Engineer: The target is the flagellar protein FliT from Natronospira: MAAVFEQEWLERLPLPRRALLERVAELQTEIAEAAAGGDWVRTSELERQRAGKLHQLYRNLDSLSGEEGEALAEVTRRLIEEDRALVDRVARERDRLGVELGSLRRGQRAVDAYTRHAEG

The starting binder is a nanobody: QVQLQESGGGLVQPGGSLRLSCAASGFTFSSVNSRWYRQAPGEEREFVAFISDNGDSINYADSVKGRFTISRDNGKNTLYLQMNSLKPEDTAVYFCVARLRLLTLSWGQGTQVTVSS

Co-folded model of the target and the binder:
């Protein structure tokens, strides 16, 4: 999805959810940076924060209008695609060191929610 | 218009120091986290240092810890990177980076740092 389409979908979302999306996107970048620096303690702390923000982002989906639900599903698809590449890189390094990656479970719940709204 | 303009790069001998600056305009600088990244010839862009919007959270790539210091002056809309004890492997184009769009980082044009005898 091009950046222009991302902006259009974001403007359809209530402000609290946009703020959560911004925080999730920033956390994903910080996770990549911590992992690239080999700071696995910081990486784990950031992943826990991201999981909490994702949980908040996908609460009360029934309160969204059809248009809001479609927007969240589209942004979620993009967010998950970008996160998957990052998470796969971090997971491979962590599997080498035996560290679990809890964020994959959060990503799967987001995909499930996204699929329900997109099919709708 | 949004701009990130780096300056302060140059040629320096190993063991030397440089201070990079990034002038930010067209957005509320004090509301965004900022970063330095670098790219050596033939390599991918590499994270160097992070500083949060209010300066309370700072993180460095392992390769530069203890030698580089990131800072910001929100009153002057400027991001800084003090680079000490420079090594030839620090040779790269250095980029000022901020998240100005939700899923896309915004990048400056870059400033060349060359560490060579």
């Amino acid at each position: 999805m091009a950046a222009v389409f991302e902006q259009e979908w974001l403007e359809r979302l209530p402000l609290p959810r946009r703020a959560l999306l911004e925080r999730v996107a920033e956390l994903q970048t910080e996770i990549a940076e911590a992992a690239a620096g080999g700071d696995w303690v910081r990486t784990s702390e950031l992943e826990r924060q991201r999981a909490g923000k994702l949980h908040q982002l996908y609460r009360n989906l029934d309160s969204l209008s059809g248009e809001e639900g479609e927007a969240l599903a589209e942004v979620t698809r993009r967010l998950i695609e970008e996160d998957r590449a990052l998470v796969d890189r971090v997971a491979r390094e962590r599997d080498r060191l035996g560290v679990e990656l809890g964020s994959l479970r959060r990503g799967q719940r987001a995909v499930d929610a996204y699929t329900r709204h997109a099919e709708g | 218009q949004v701009q990130l303009q780096e300056s302060g790069g140059g040629l320096v001998q190993p063991g030397g120091s440089l201070r990079l600056s990034c002038a930010a305009s067209g957005f509320t600088f004090s509301s965004v986290n900022s970063r330095w990244y670098r790219q050596a010839p033939g390599e991918e862009r590499e994270f160097v240092a992070f500083i949060s919007d209010n300066g309370d959270s700072i993180n460095y790539a392992d390769s530069v810890k203890g030698r580089f210091t990131i800072s910001r002056d929100n009153g002057k809309n400027t991001l800084y990177l003090q680079m000490n004890s420079l090594k030839p492997e620090d040779t790269a184009v250095y980029f000022c980076v901020a998240r100005l769009r939700l899923l896309t980082l915004s990048w400056g044009q870059g400033t060349q740092v060359t560490v060579s005898s």

Where does it sit?

Analyst: On a helical, largely acidic face of FliT. The structures and binding effects here all come from computation, not measurement. Numbered sequentially along each chain, binder N33, R35 and R99 converge on target E26, while binder R35, Y37 and F47 meet target E33. In CDR3, L102 lies against target L10, L21, E22 and A25, and L103 against target E6.

Engineer: What does L103->W/L105->R do in CDR3?

Analyst: It gives a large predicted loss. The leucines touched target E6 and, faintly, T29, but the mutant cannot be placed reliably. Either the added bulk or the new charge could be responsible.

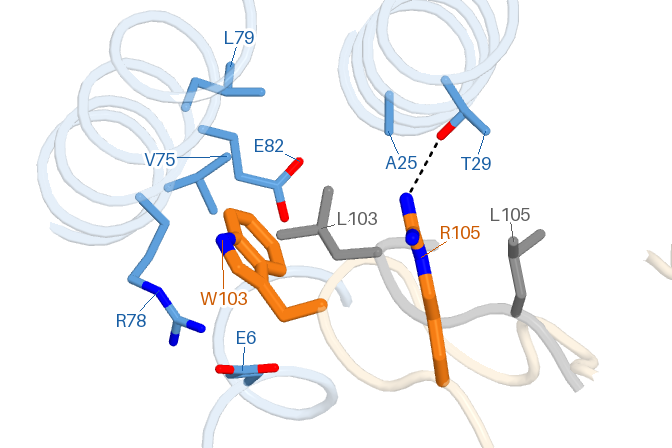
L103->W/L105->R near target E6, T29 and E82, with old side chains gray, new ones orange and target residues blue. Here and below, any dashes link polar atoms that lie close in one sampled model; a bond that most other predictions lack is treated as absent in the text.

Engineer: And L102->F?

Analyst: A predicted gain, so this becomes the working design. The ring keeps leucine's contacts and reaches target E6, V75 and L79, while its backbone hydrogen-bonds to target Q7. Binder N33 also gains a bond to target E30. Fuller coverage of the hydrophobic patch may help.

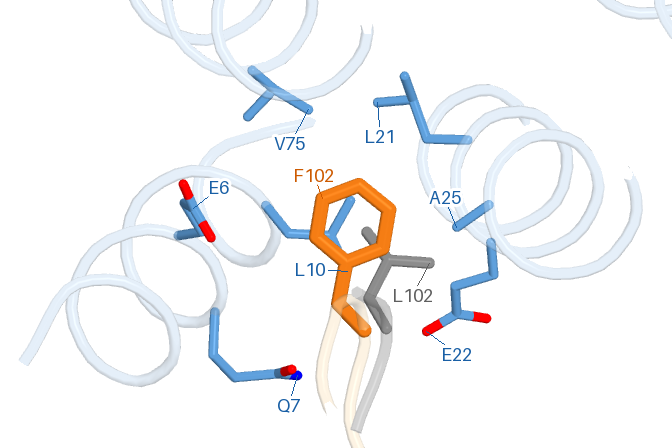
L102->F among target Q7, L10, L21 and V75.

Engineer: Next door, what about R101->F?

Analyst: The prediction is essentially unchanged, and R101 stays. Arginine grazed target A3, V4 and Q7. Phenylalanine rests more firmly on A3 and Q7, but binder N33 and F50 let go of target E30, perhaps cancelling the benefit.

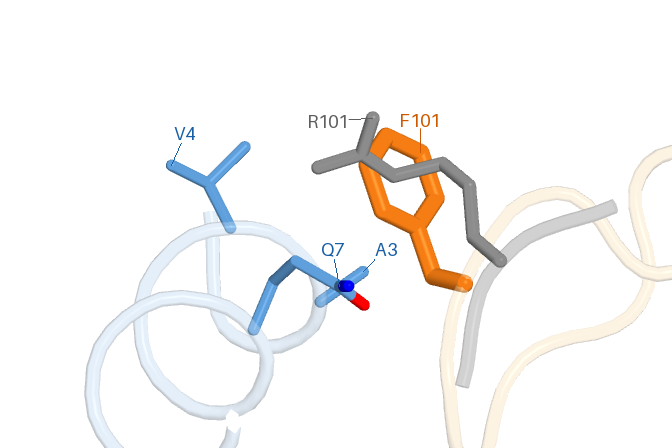
R101->F beside target A3, V4 and Q7.

Engineer: How does N54->S/F102->L fare?

Analyst: It comes out as a predicted loss. Position 54, in CDR2, has no lasting contact either way, while leucine at 102 keeps only target L10 and E22. Undoing the earlier gain is the likelier cause.

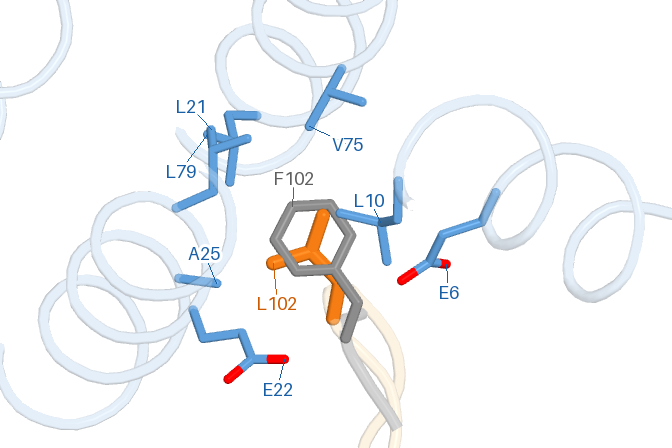
F102->L near target L10, L21, E22 and L79.

Engineer: What about F102->Q?

Analyst: Predicted binding holds about level, and F102 is kept. Glutamine gives up the ring's packing and only brushes target E22, although binder L103 picks up target L21. The contacts don't explain this tolerance well, but a large hydrophobe at 102 appears dispensable.

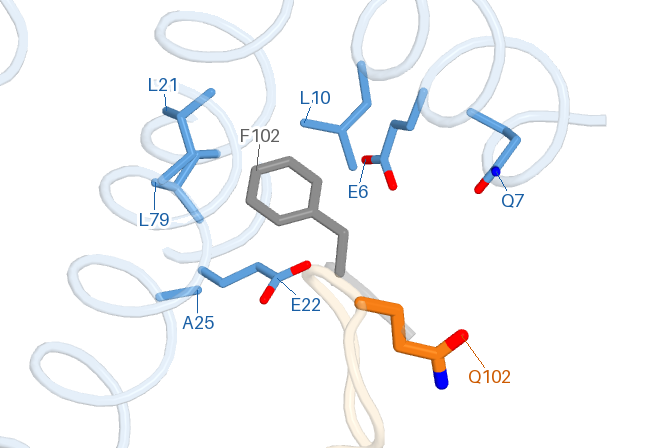
F102->Q near target L10, L21 and E22.

Engineer: And N33->S/F102->L?

Analyst: That pair brings a large predicted loss. In CDR1, asparagine hydrogen-bonded to target E26 and E30, whereas the shorter serine scarcely reaches E26. Leucine at 102 also drops target V75 and L79, so both mutations may contribute.

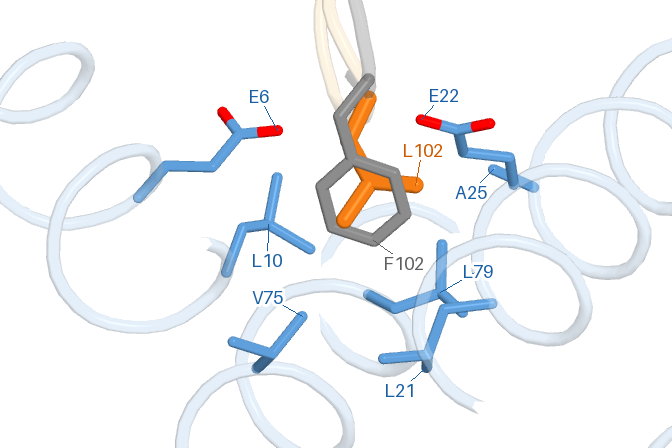
F102->L with target E6, L10, V75 and L79.

Engineer: What happens with R101->F/L105->Q?

Analyst: A large loss is predicted. F101 rests on target A3, position 105 only skims target T29 before and after, and binder N33 loses both hydrogen bonds. Since R101->F alone was neutral, suspicion falls on L105->Q or the combination.

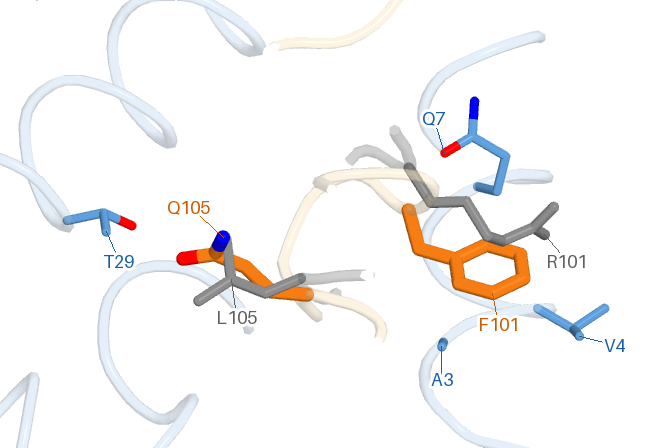
R101->F/L105->Q near target A3, Q7 and T29.

Engineer: And two serines, N33->S/R101->S?

Analyst: Again a large predicted loss, with no dependable pose. N33 bonded to target E26 and E30 while R101 made only glancing contacts, which suggests position 33 matters more, without isolating it.

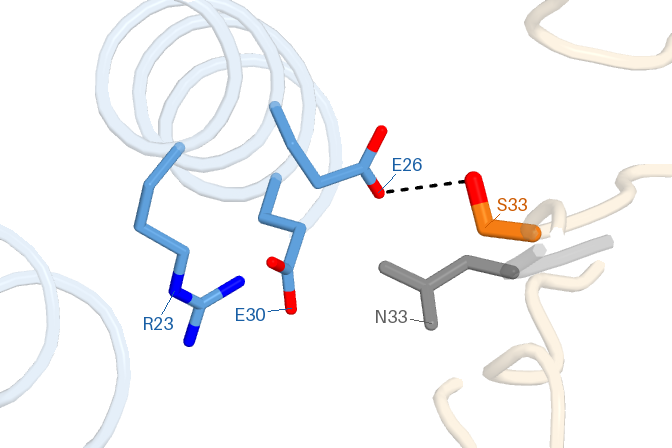
N33->S beside target R23, E26 and E30.

Engineer: What does R99->N do in CDR3?

Analyst: It causes a large predicted loss. Arginine formed a salt bridge with target E26 and a hydrogen bond with target T29. The mutant has no trustworthy placement, plausibly because asparagine lacks both the charge and the reach.

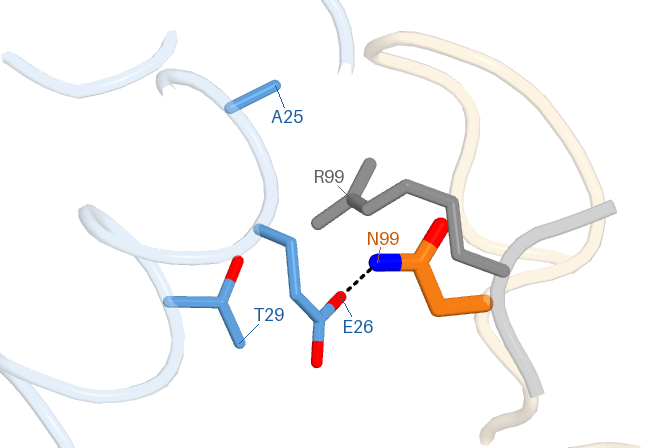
R99->N near target A25, E26 and T29.

Engineer: How about R99->K/L103->F?

Analyst: The predicted loss is large here too, and the pose is uncertain. Lysine keeps the charge but may not reproduce arginine's bonds to target E26 and T29. Phenylalanine also replaces a leucine lying against target E6 and E82, so the blame can't be assigned.

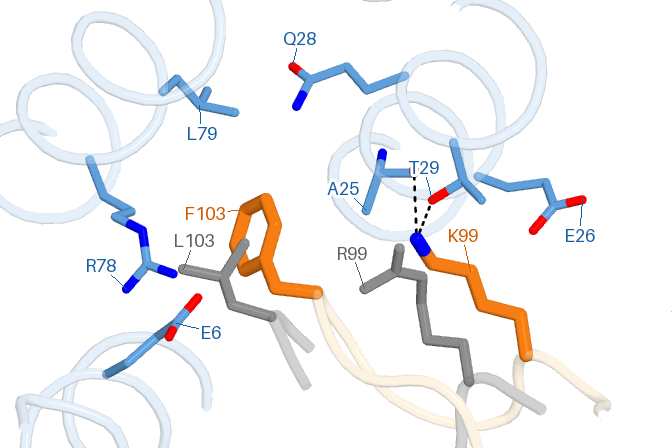
R99->K/L103->F near target E6, E26, T29 and L79.

Engineer: And L103->Y alone?

Analyst: A large predicted loss. Tyrosine keeps target E6 but loses E82, and binder N33 loses its bond to target E30. Every mutant with an aromatic at 103 has fared badly, suggesting that a rigid ring fits poorly there.

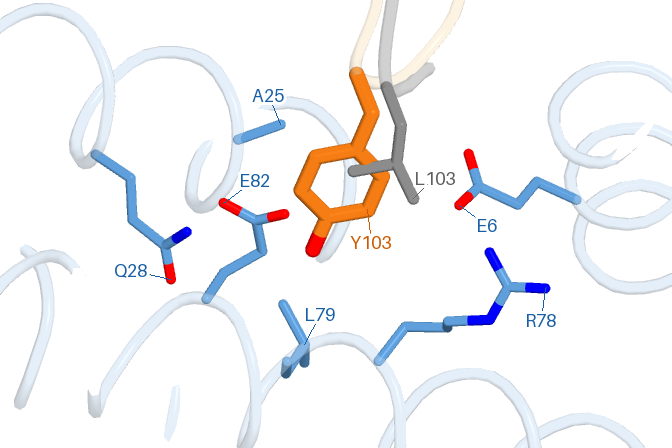
L103->Y among target E6, R78, L79 and E82.

Engineer: What about N33->S by itself?

Analyst: That is a predicted loss. Serine still hydrogen-bonds to target E26 but not E30, and binder R99 no longer packs against E26. The side chain is probably too short to serve both glutamates.

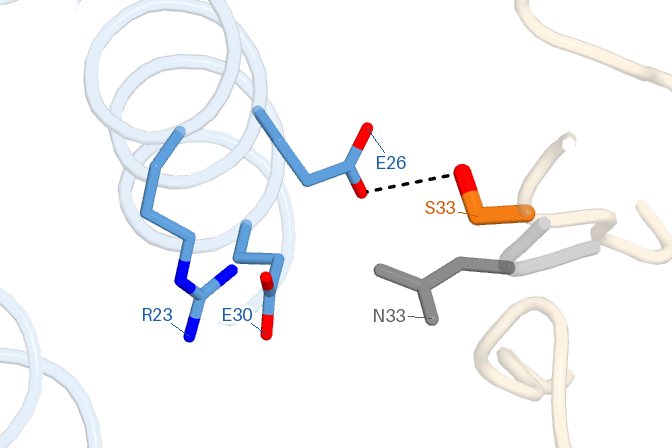
N33->S with target R23, E26 and E30.

Engineer: Back in CDR3, how does T104->F do?

Analyst: It yields a predicted loss. Threonine hardly touched target A3, and phenylalanine settles against it, but binder N59 and K65 lose their hydrogen bonds to the target backbone at E33 and G37. The local packing may come at the expense of the far end of the interface.

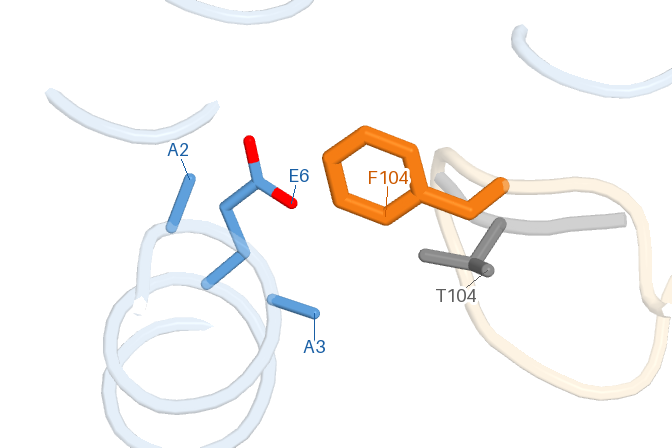
T104->F beside target A2, A3 and E6.

Engineer: And N59->D in CDR2?

Analyst: The result is a large predicted loss, with no reliable pose. Asparagine bonded to the backbone of target E33 and leaned on target R42. Aspartate is similar in size, but its side chain cannot donate a hydrogen bond, and nearby target E33 and D39 may repel it.

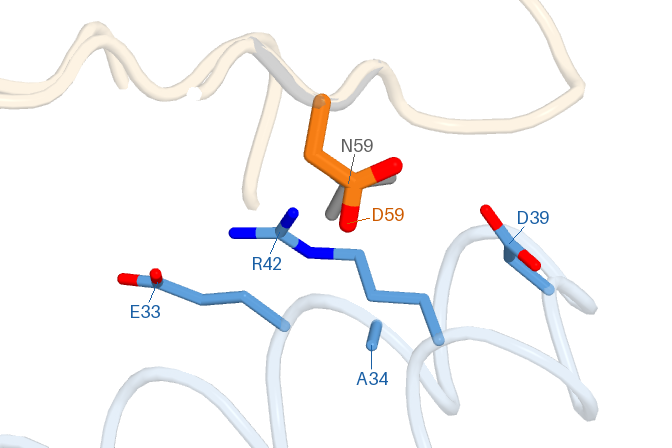
N59->D laid onto the earlier design's pose, near target E33, D39 and R42.

Engineer: What comes of N33->K/F102->P?

Analyst: A predicted gain, and both mutations enter the working design. Lysine turns the hydrogen bonds with target E26 and E30 into salt bridges, despite the like charge of target R23 nearby. Proline touches only target L10 and E22, while binder L103 now covers target L10 and L21. Charge pairing, a stiffer loop or both could account for it.

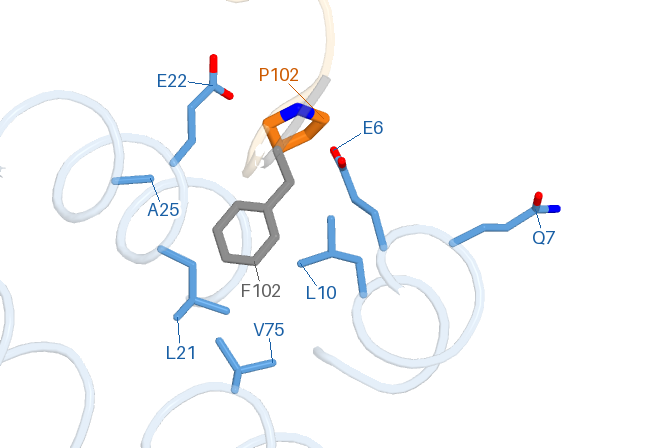
F102->P near target L10, L21 and E22.

Engineer: And R35->Y in CDR1?

Analyst: That mutant shows a large predicted loss and can't be positioned with confidence. Arginine bridged target E26 and E33, a charge pairing that neutral tyrosine presumably cannot replace.

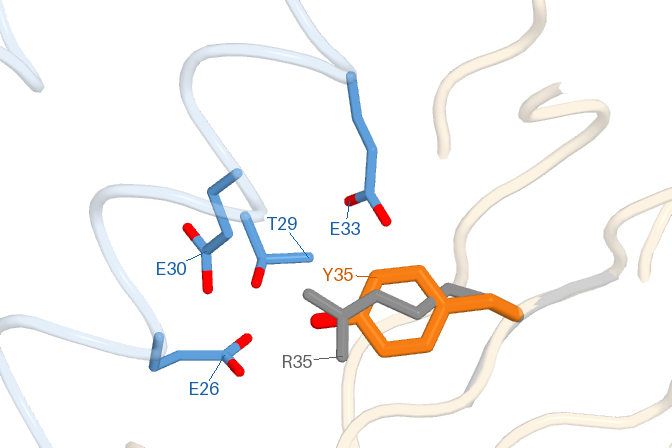
R35->Y laid onto the earlier design's pose, near target E26, T29 and E33.

Engineer: How does L103->R fare?

Analyst: It brings a predicted gain and joins the working design. Like leucine, arginine lies against target E6, L10 and L21. It also reaches target A25, forms salt bridges with E6 and E82, and hydrogen-bonds to the L21 backbone. A flexible stem with a charged tip seems to suit this hydrophobic patch edged with acids.

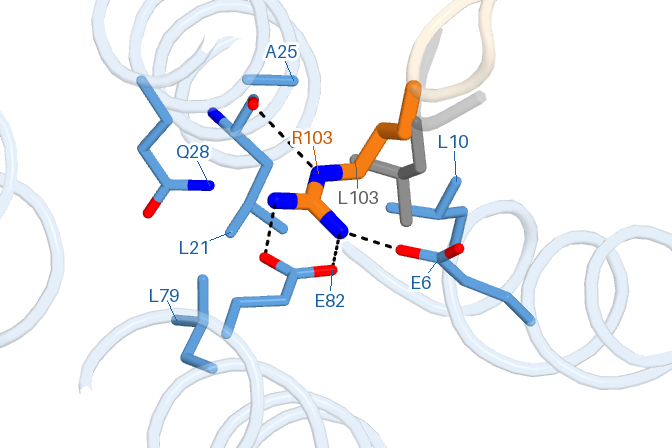
L103->R among target E6, L10, L21 and E82.

Engineer: What about K33->Y/R99->H?

Analyst: A large predicted loss, leaving no credible pose. K33 paired with target E30, and R99 held target A25, E26 and T29. Removing two positive charges from this acidic stretch is a likely cause, though their shares are unknown.

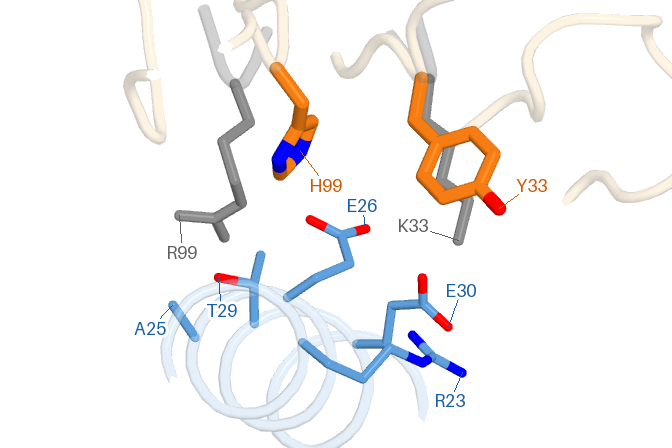
K33->Y/R99->H laid onto the earlier design's pose, near target E26, T29 and E30.

Engineer: And P102->H/R103->K?

Analyst: The prediction is a loss. Histidine packs against target E22, which proline by now only grazed, but lysine holds none of arginine's contacts steadily. Charge alone may be insufficient at 103, or removing proline may reshape the loop.

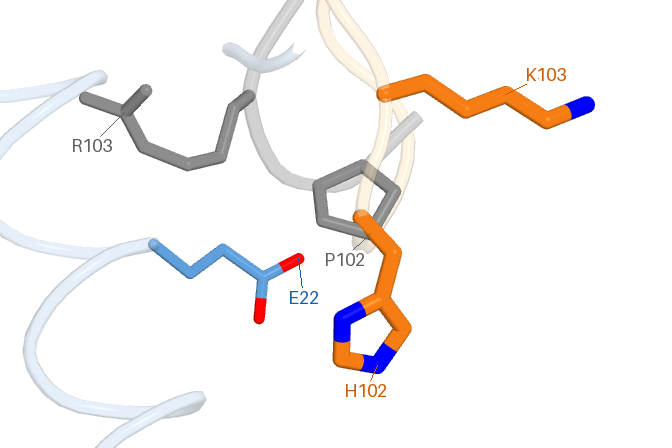
P102->H/R103->K near target E22, with the old binder laid onto the new pose.

Engineer: Which design comes out best overall?

Analyst: The one carrying N33->K/L102->P/L103->R, a large predicted gain over the start with a confidently modelled interface: QVQLQESGGGLVQPGGSLRLSCAASGFTFSSVKSRWYRQAPGEEREFVAFISDNGDSINYADSVKGRFTISRDNGKNTLYLQMNSLKPEDTAVYFCVARLRPRTLSWGQGTQVTVSS

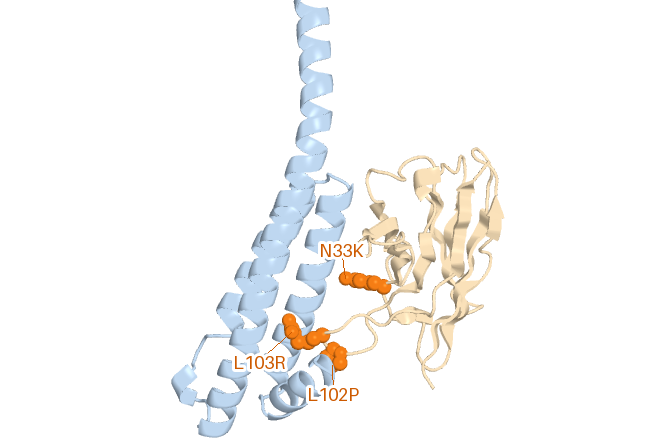
The final complex, with the target pale blue, the binder pale orange and side chains that differ from the start as orange spheres.

Engineer: So what does this target want from a binder?

Analyst: The predictions favor long, positive side chains that reach its glutamates: binder K33 for target E30, R35 for E26 and E33, R99 for E26, and R103 for E6 and E82, with its stem against target L10 and L21. The framework supports them, with Y37 and F47 on target E33, and D62 and K65 bonding to the target backbone at A36 and G37. Binder position 102 is more permissive, accepting phenylalanine, glutamine or, alongside K33, proline.

They disfavor aromatics at binder position 103, serine at 33, aspartate at 59 and neutral replacements for R35 or R99. Extra aromatic packing near target A3, from binder position 101 or 104, brings no predicted benefit.